# Remodeling an antibody Fv against a FeoA-like domain

The target was a FeoA-like domain-containing protein from Acetoanaerobium, of a family associated with bacterial ferrous iron uptake.

Target sequence: MPLSMVSSNQEVTISDVIASAELKQKLMNMGFTKGCKLYVLQGLTKGSIMVKVRDSKVVLNASTAHKIQCS

The site covered Ser7 to Glu11, Lys37 to Thr45 and Met50 to Lys57, mostly strands and loops. Heavy and light chain residues are prefixed H: and L:, target residues have no prefix, and numbering is sequential along each chain.

Starting Fv: VH: QVQLVQSGAEVKKPGSSVKVSCKASGYTFTKYNINWVRQAPGQGLEWMGRIIISLDSRDYNGKFKGRVTITADKSTSTAYMELSSLRSEDTAVYYCARDYDNRNGAGYWGQGTLVTVSS VL: DIVMTQTPLSLPVTPGEPASISCRSSKSVVDSNGIYNLYWYLQKPGQSPQLLIYQASNRASGVPDRFSGSGSGTDFTLKISRVEAEDVGVYYCAQLYLGSLTFGGGTKVEIK

Backbone model:
């Protein structure tokens, strides 16, 4: 399920990041790697989602969040 | 059955610190968040912060920034809240509370720990 | 920041009669799935708080069906269809927003 569809206050695990090499590297540098746990602070609202990855709060637009597959 | 058992009451002097423990049992400790909530005498509930144990990540009420530290020890299934630079206004009952289900906020509560700050 | 406003502050009731408590949030907090992370708690005299309602309308396990929650947007209501003596205490609403749990000021329910 894409991250863009995950509700607030849910924990998910990244199963894949399906993006261009450049974007994939940027996401990996921020902690979005396969097997990493995410906690959704605010589900998709007005085109953005807010998550915790490791100890950081990260805002992603819907397009980017859609490219992160979760389980 | 889910159970949260807190450490006993404490009397502290202004300027000191207090560390309250919250021992969890009856569930998988890392699957749920632990919140800390306090209640001053005759007052309402005030959220202090929480730990997302699976991520080792914390959120704090900005009112307490710099004074509250929330930790957990996975090996003993115990969460801790430490409040530093105590003032008389910090006299309160301190509660730990586990998420109810699927991370649905403060569902199971400890018995409370009275902390009295007096000179 | 979110401000949670409860009314009334005090609610004297007659056993067997209905009661209603209002909670207003300064922000509407709903995700794309239509979920409000709005909670109701009861703190009976001398006890820890207990969860009654989660996600605005779902009763927690063991909570009698005389308790019901409703609402959307910024306005939420807890109803007790027939108040019993054991229902006395202080009722709090709370909203989970961006990892923070904000409580309302409380409503004291007591037998008149």
């Amino acid at each position: 399920m894409p991250l863009s569809m995950v509700s607030s206050n849910q924990e998910v695990t990244i199963s894949d990041v399906i993006a261009s090499a450049e974007l994939k590297q940027k996401l990996m540098n921020m902690g979005f790697t396969k097997g990493c746990k995410l906690y959704v602070l605010q589900g998709l609202t007005k085109g953005s989602i807010m998550v915790k990855v490791r100890d950081s709060k990260v805002v992603l637009n819907a397009s980017t969040a859609h490219k992160i597959q979760c389980s | 059955q889910v159970q949260l058992v807190q450490s006993g009451a404490e009397v502290k002097k202004p300027g000191s610190s207090v560390k309250v423990s919250c021992k969890a049992s009856g569930y998988t400790f890392t699957k749920y968040n632990i919140n800390w909530v306090r209640q001053a005498p005759g007052q309402g509930l005030e959220w202090m912060g929480r730990i997302i144990i699976s991520l080792d990540s914390r959120d704090y009420n900005g009112k307490f920034k710099g004074r509250v530290t929330i930790t957990a020890d996975k090996s003993t299934s115990t969460a801790y809240m430490e409040l530093s630079s105590l003032r008389s206004e910090d006299t309160a009952v301190y509660y730990c509370a586990r998420d109810y289900d699927n991370r649905n906020g403060a569902g199971y509560w400890g018995q409370g720990t009275l902390v009295t700050v007096s000179s | 920041d979110i401000v949670m406003t409860q009314t009334p502050l005090s609610l004297p009731v007659t056993p067997g009669e209905p009661a209603s408590i209002s909670c207003r949030s300064s922000k509407s907090v709903v995700d794309s799935n239509g979920i409000y992370n709005l909670y109701w708690y009861l703190q009976k005299p001398g006890q820890s708080p207990q969860l009654l309602i989660y996600q605005a309308s779902n009763r927690a396990s063991g909570v009698p069906d005389r308790f019901s929650g409703s609402g959307s947007g910024t306005d939420f209501t807890l109803k007790i269809s027939r108040v019993e003596a054991e229902d006395v205490g202080v009722y709090y609403c709370a909203q989970l927003y961006l990892g923070s749990l904000t409580f309302g000021g409380g409503t004291k329910v007591e037998i008149k």

Structures and binding changes alike came from computation, with nothing measured at the bench. Each mutant was built on, and compared with, the template, the best design up to that point.

## H:S57G/H:D59G/L:D31S

When H:S57G/H:D59G/L:D31S was modeled, the complex was strongly destabilized. In the template, H:Ser57 hydrogen-bonded to Lys52 and Asp55, H:Asp59 formed salt bridges with Lys52 and Lys57, and L:Asp31 hydrogen-bonded to Ser8. The mutant could not be placed reliably, plausibly because so much polar anchoring went at once.

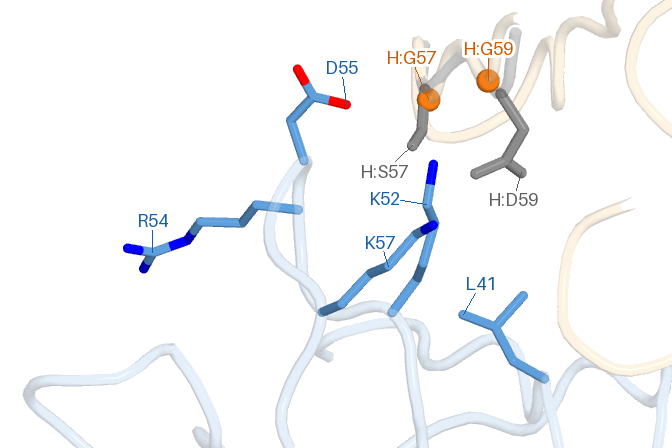
H:S57G/H:D59G overlaid on the template's pose near Lys52, Asp55 and Lys57, with old side chains gray, new ones orange and target residues blue. These views use one predicted model apiece and draw its polar contacts as dashes; the text follows the consensus of the predictions, so the two can differ.

## H:I52W/H:R103T

According to the structural model, H:I52W/H:R103T greatly decreased binding. H:Ile52 had rested against Tyr39, while H:Arg103 only grazed Asn9. No dependable pose emerged; the indole may have been too bulky beside Tyr39.

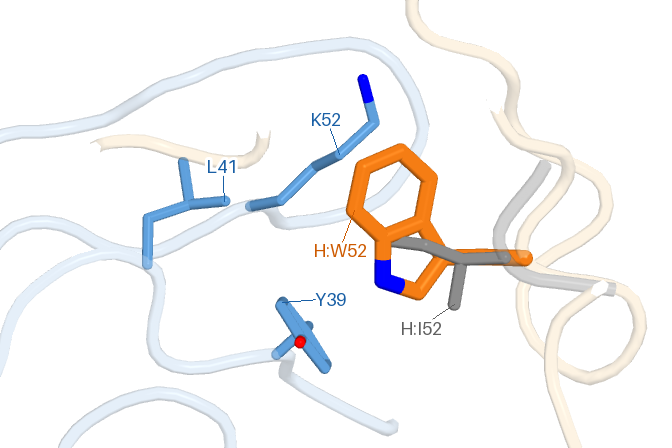
H:I52W with Tyr39, Leu41 and Lys52.

## H:N102T/L:N37K

H:N102T/L:N37K was predicted to impair binding severely. H:Thr102 brushed Asn9 and Gln10, as the asparagine had. L:Lys37 turned a marginal contact into packing against Ser8 and a hydrogen bond to its backbone. That apparent gain left the loss unexplained.

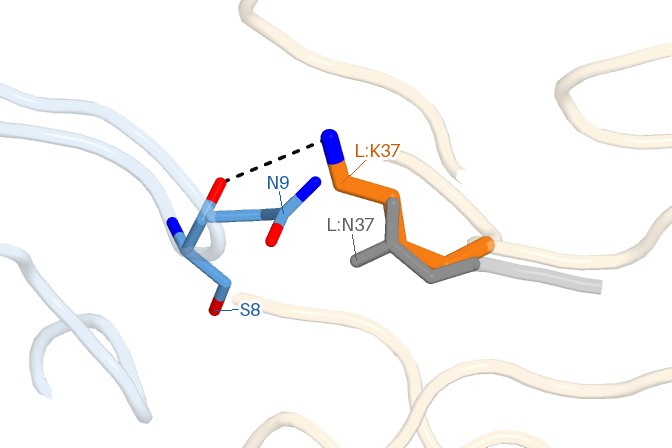
L:N37K with Ser8 and Asn9.

## H:S57R/L:I35F/L:G99Y

What H:S57R/L:I35F/L:G99Y did, basically, was cut predicted binding sharply. L:Ile35 and L:Gly99 had lain at the fringe, by Ser7 and Leu41, and the mutant's placement was uncertain. Every change added bulk, and H:Arg57 also brought positive charge to a position beside Lys52, so crowding or repulsion could have contributed.

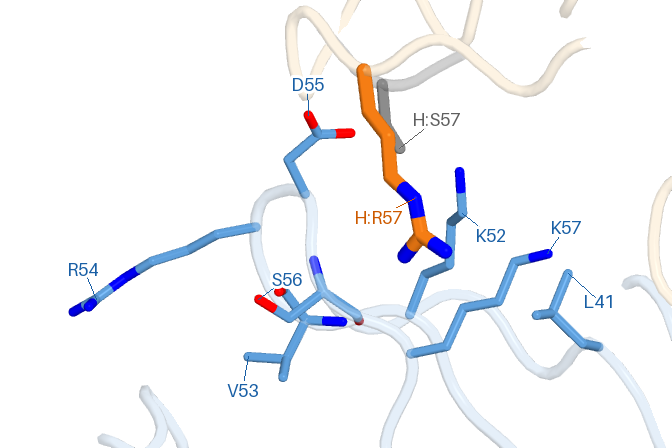
H:S57R overlaid on the template's pose near Lys52, Arg54, Asp55 and Lys57.

## H:I52P/L:L96V

Modeling H:I52P/L:L96V gave a far less stable complex, with no trustworthy geometry. H:Ile52 had leaned on Tyr39 and L:Leu96 on Asn9. Shorter side chains may have reached neither, and proline may have distorted CDR-H2.

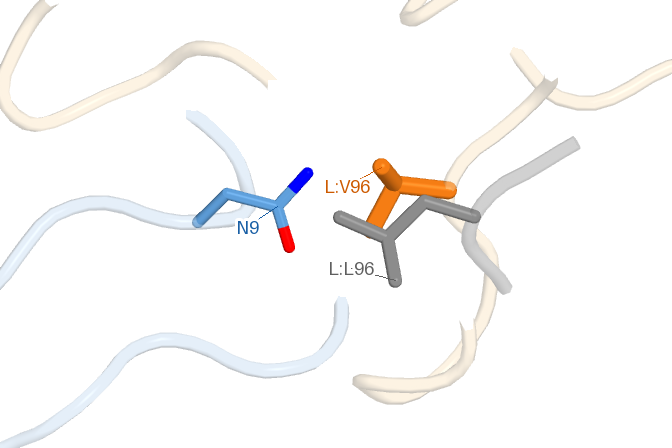
L:L96V with Asn9.

## H:D59E/H:R103W

The model indicated that H:D59E/H:R103W decreased binding greatly. Glutamate kept the charge that had paired H:Asp59 with Lys52 and Lys57 but lengthened its reach, while tryptophan put a large ring near Asn9. Without a credible pose, I could not tell which mattered.

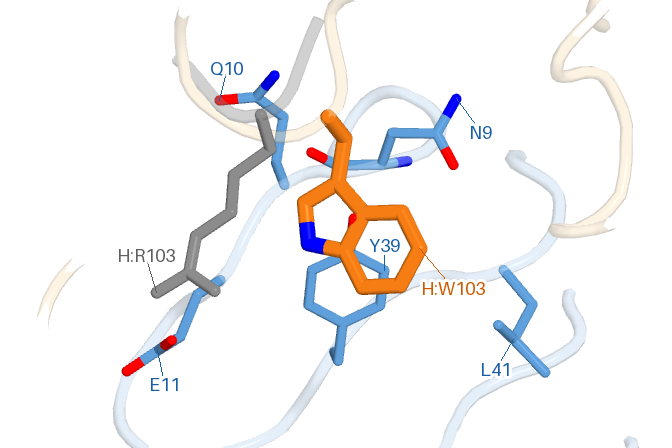
H:R103W overlaid on the template's pose near Asn9, Gln10 and Tyr39.

## H:S54N/L:L98A

H:S54N/L:L98A was predicted to improve binding, and this mutant became the template. H:Asn54 kept the serine's hydrogen bond to Glu11, added one to Lys37 and lay against both. L:Ala98 retained the leucine's contact with Met50 but gave up Gln42, which L:Tyr97 now met. Trimming the leucine may have let CDR-L3 settle differently.

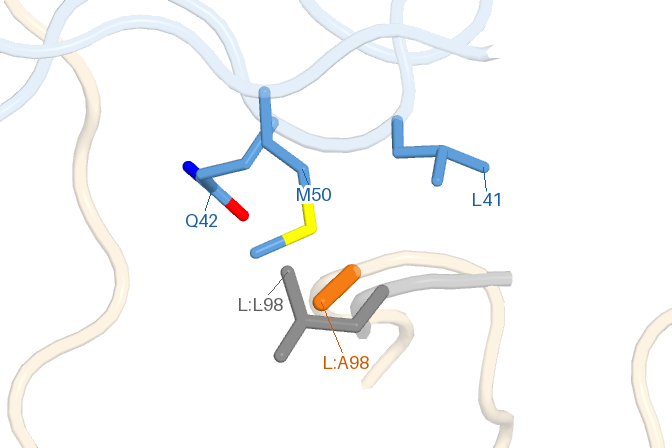
L:L98A with Leu41, Gln42 and Met50.

## H:D59E/H:R103S

In essence, H:D59E/H:R103S reduced predicted binding by a wide margin. H:Glu59 preserved the salt bridges to Lys52 and Lys57 and reached Leu41. H:Ser103 hydrogen-bonded to Gln10, where the arginine had only skimmed Asn9. These contacts did not account for the drop.

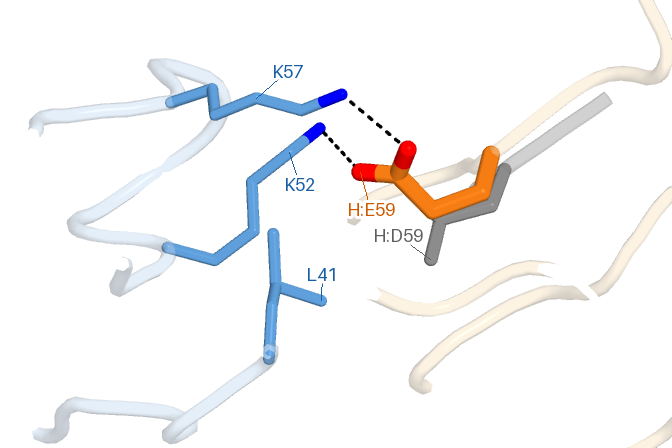
H:D59E with Leu41, Lys52 and Lys57.

## H:N54S/H:R103N

When H:N54S/H:R103N was modeled, the complex was stabilized, and both changes were carried forward. Restoring H:Ser54 left only the Glu11 hydrogen bond, and H:Leu55 slipped off Tyr39. H:Asn103, however, nestled against Asn9 and hydrogen-bonded to its backbone. A short amide plausibly suited this strand better than a long, flexible arginine, and the Lys37 contact at H:54 appeared dispensable.

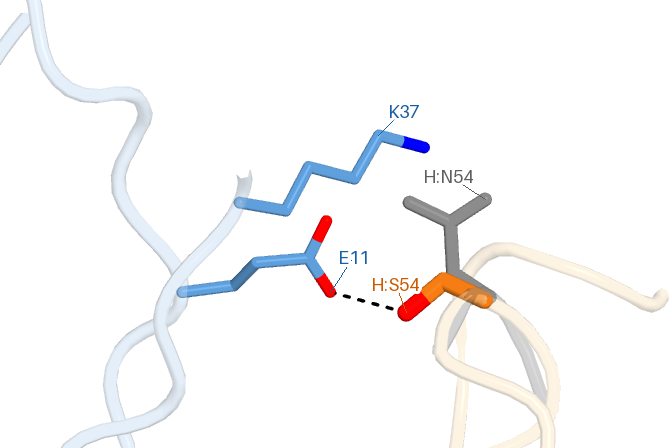
H:N54S with Glu11 and Lys37.

## L:L38F/L:S100I

According to the model, L:L38F/L:S100I decreased binding. Neither position, in CDR-L1 and CDR-L3 respectively, engaged the target consistently before or after. H:Asn103 nevertheless lost its packing on Asn9, suggesting that the larger side chains disturbed neighboring loops.

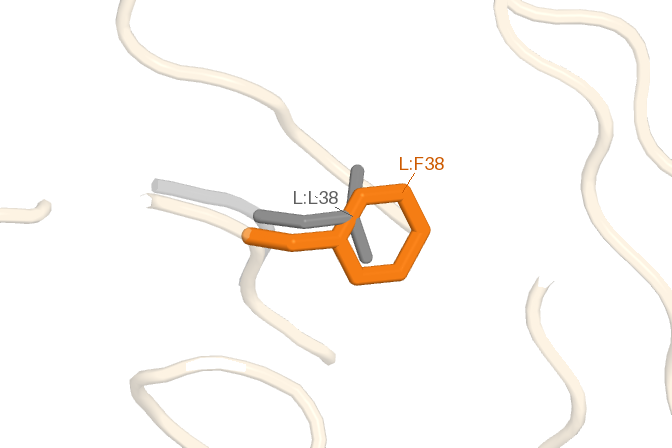
L:L38F, with no target residue close enough to be drawn.

## H:G105P/L:S100I

H:G105P/L:S100I was expected to impair binding. Again, neither old nor new residues made lasting contact with the target, so the interface offered no explanation. Proline may have constrained CDR-H3, though the shared L:S100I was equally suspect.

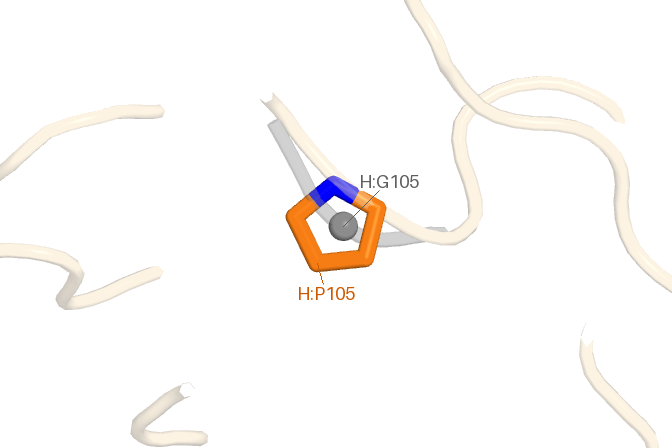
H:G105P, with no target residue within drawing range.

## H:N33P/H:G105P/L:S100I

The net effect of H:N33P/H:G105P/L:S100I was a large fall in predicted binding. H:Asn33 in CDR-H1 had hydrogen-bonded to Tyr39, which the proline scarcely reached; the other positions stayed clear of the target. L:Ser32 lost its backbone hydrogen bond with Leu44, while L:Ala98 gained one to Gln42. Compared with the previous mutant, H:Pro33 seemed to add a cost in this background.

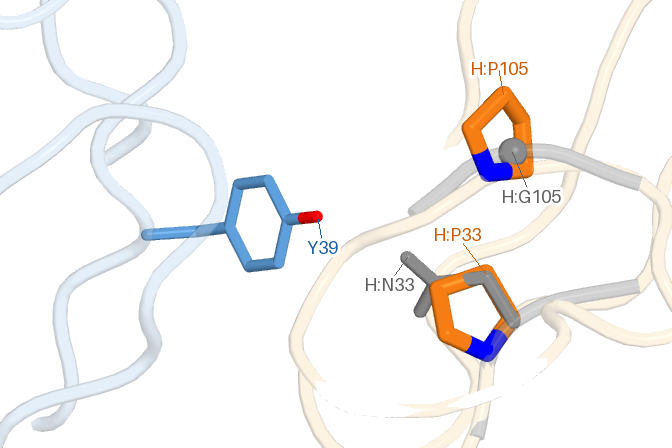
H:N33P/H:G105P with Tyr39.

## L:D31R/L:S32N/L:I35Y

With L:D31R/L:S32N/L:I35Y modeled, the complex was strongly destabilized. L:Arg31 abandoned the aspartate's contacts with Ser8 and Gly43. L:Asn32 took these up but lost the backbone pairing with Leu44, and L:Tyr35 remained peripheral. L:Leu96 also left Asn9. I would infer that CDR-L1 had shifted out of register.

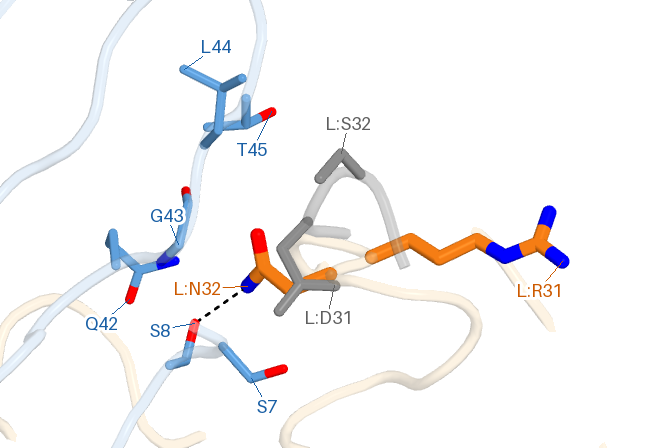
L:D31R/L:S32N with Ser8, Gly43 and Leu44.

## H:I52V/H:S57N/L:N37I

The structural model had H:I52V/H:S57N/L:N37I decreasing binding greatly, and no orientation was convincing. Valine shortened the side chain facing Tyr39, asparagine enlarged the one facing Lys52 and Asp55, and isoleucine put a hydrophobe near Ser8 and Asn9. Any of these could have spoiled the fit.

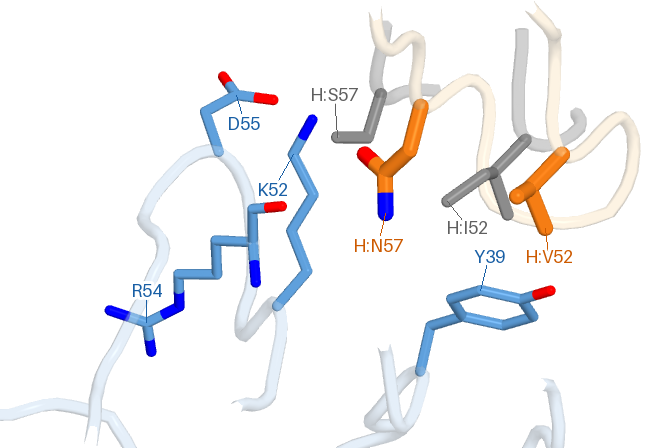
H:S57N/H:I52V with Tyr39, Lys52 and Asp55.

## H:D59E/H:N103T

H:D59E/H:N103T was predicted to weaken binding severely. H:Glu59 again paired with Lys52 and Lys57 and touched Leu41, while H:Thr103 lost the asparagine's packing and hydrogen bond at Asn9. New contacts from H:Ser57 to Lys52 and L:Ala98 to Gln42 did not compensate. Glutamate had fared badly each time, but always alongside a change at H:103, so its own cost was unresolved.

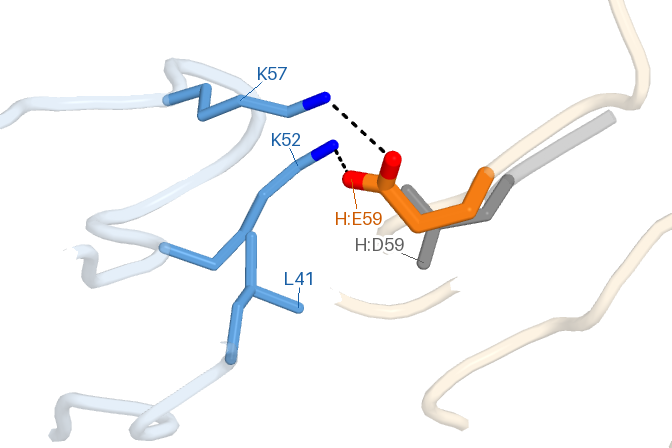
H:D59E beside Leu41, Lys52 and Lys57.

## H:N33P/H:S57A/L:A56V

What H:N33P/H:S57A/L:A56V did was boost predicted binding, making this the template. H:Pro33 now sat against Tyr39, and H:Ala57 against Lys52 and Asp55, both trading hydrogen bonds for packing. L:Val56 in CDR-L2, like the alanine, stayed off the target. H:Leu55 gained contacts with Leu38, Tyr39 and Lys52, although H:Asp59 let go of Lys57 and L:Asp31 of the Ser8 backbone. Closer heavy-chain packing may have outweighed the polar losses, with the proline's fit depending on its surroundings.

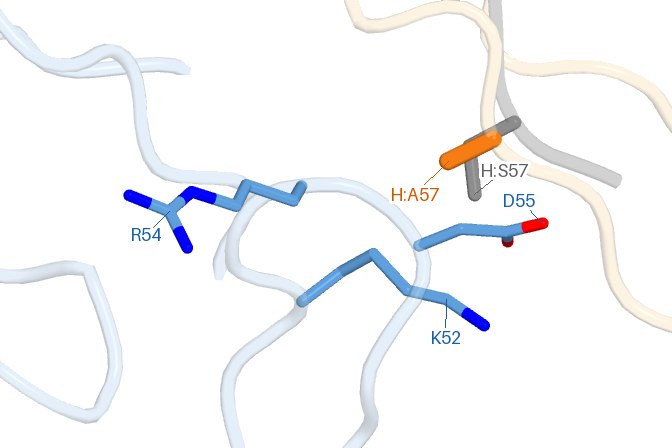
H:S57A with Lys52, Arg54 and Asp55.

## H:A57K/H:R58L/L:Y97V

When H:A57K/H:R58L/L:Y97V was modeled, the complex was heavily destabilized and its arrangement became doubtful. Lysine put a long cation where alanine had fitted against Lys52, and valine removed the ring that met Gln42. H:Arg58 had hydrogen-bonded to Lys52 and Asp55 through its backbone, which leucine could in principle also do.

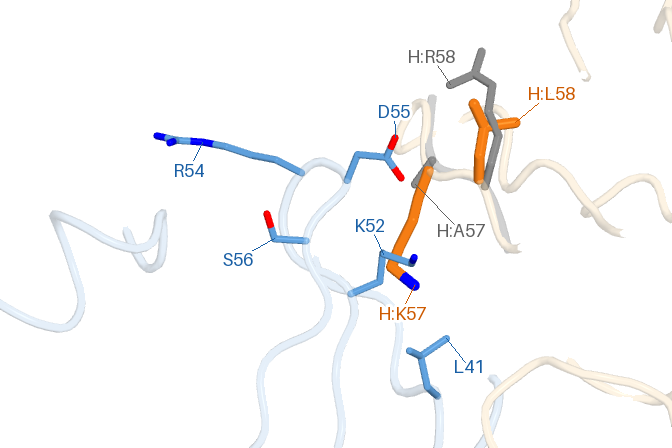
H:A57K/H:R58L overlaid on the template's pose near Lys52, Arg54 and Asp55.

## The final design

The best design carried H:N33P/H:S57A/H:R103N/L:L98A/L:A56V. It was predicted to bind far better than the starting Fv, with a confidently modeled interface.

Final Fv: VH: QVQLVQSGAEVKKPGSSVKVSCKASGYTFTKYPINWVRQAPGQGLEWMGRIIISLDARDYNGKFKGRVTITADKSTSTAYMELSSLRSEDTAVYYCARDYDNNNGAGYWGQGTLVTVSS VL: DIVMTQTPLSLPVTPGEPASISCRSSKSVVDSNGIYNLYWYLQKPGQSPQLLIYQVSNRASGVPDRFSGSGSGTDFTLKISRVEAEDVGVYYCAQLYAGSLTFGGGTKVEIK

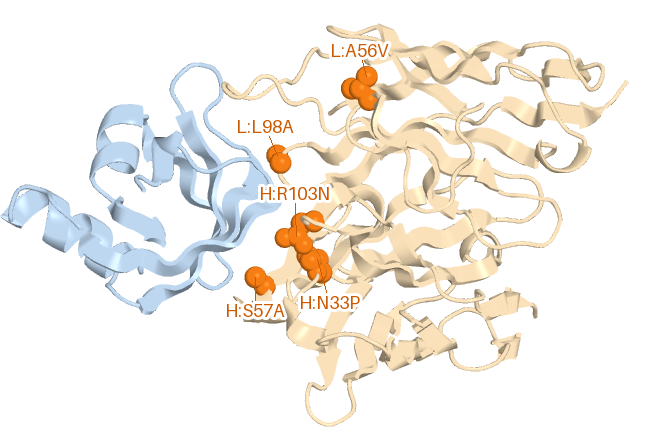
The final complex, with the target pale blue, the binder pale orange and side chains that differ from the start as orange spheres.

## What the target wants

Since changes always came in groups, these preferences are inferences. The predictions favored compact nonpolar packing around Tyr39, from H:Ile52, H:Leu55 and, depending on context, H:Pro33. Facing Lys52 and Asp55, they favored a small residue at H:57 and the backbone of H:58, with H:Asp59 countering the lysine's charge. Short polar side chains suited the Ser7 to Glu11 stretch: H:Ser54 at Glu11, H:Asn103 at Asn9 and Tyr39, L:Asp31 at Ser8 and L:Asn33 at Ser7. The light chain completed the interface with L:Ser32 pairing its backbone with Leu44, L:Leu96 on Asn9, L:Tyr97 on Gln42 and a small L:Ala98 against Met50.

The predictions disfavored combinations that replaced H:Ile52 or L:Asp31, put long or cationic residues at H:57, lengthened H:Asp59, or added bulk at L:100. Extra hydrogen bonds alone were a poor guide to predicted binding, which seemed to depend more on a close fit across both chains.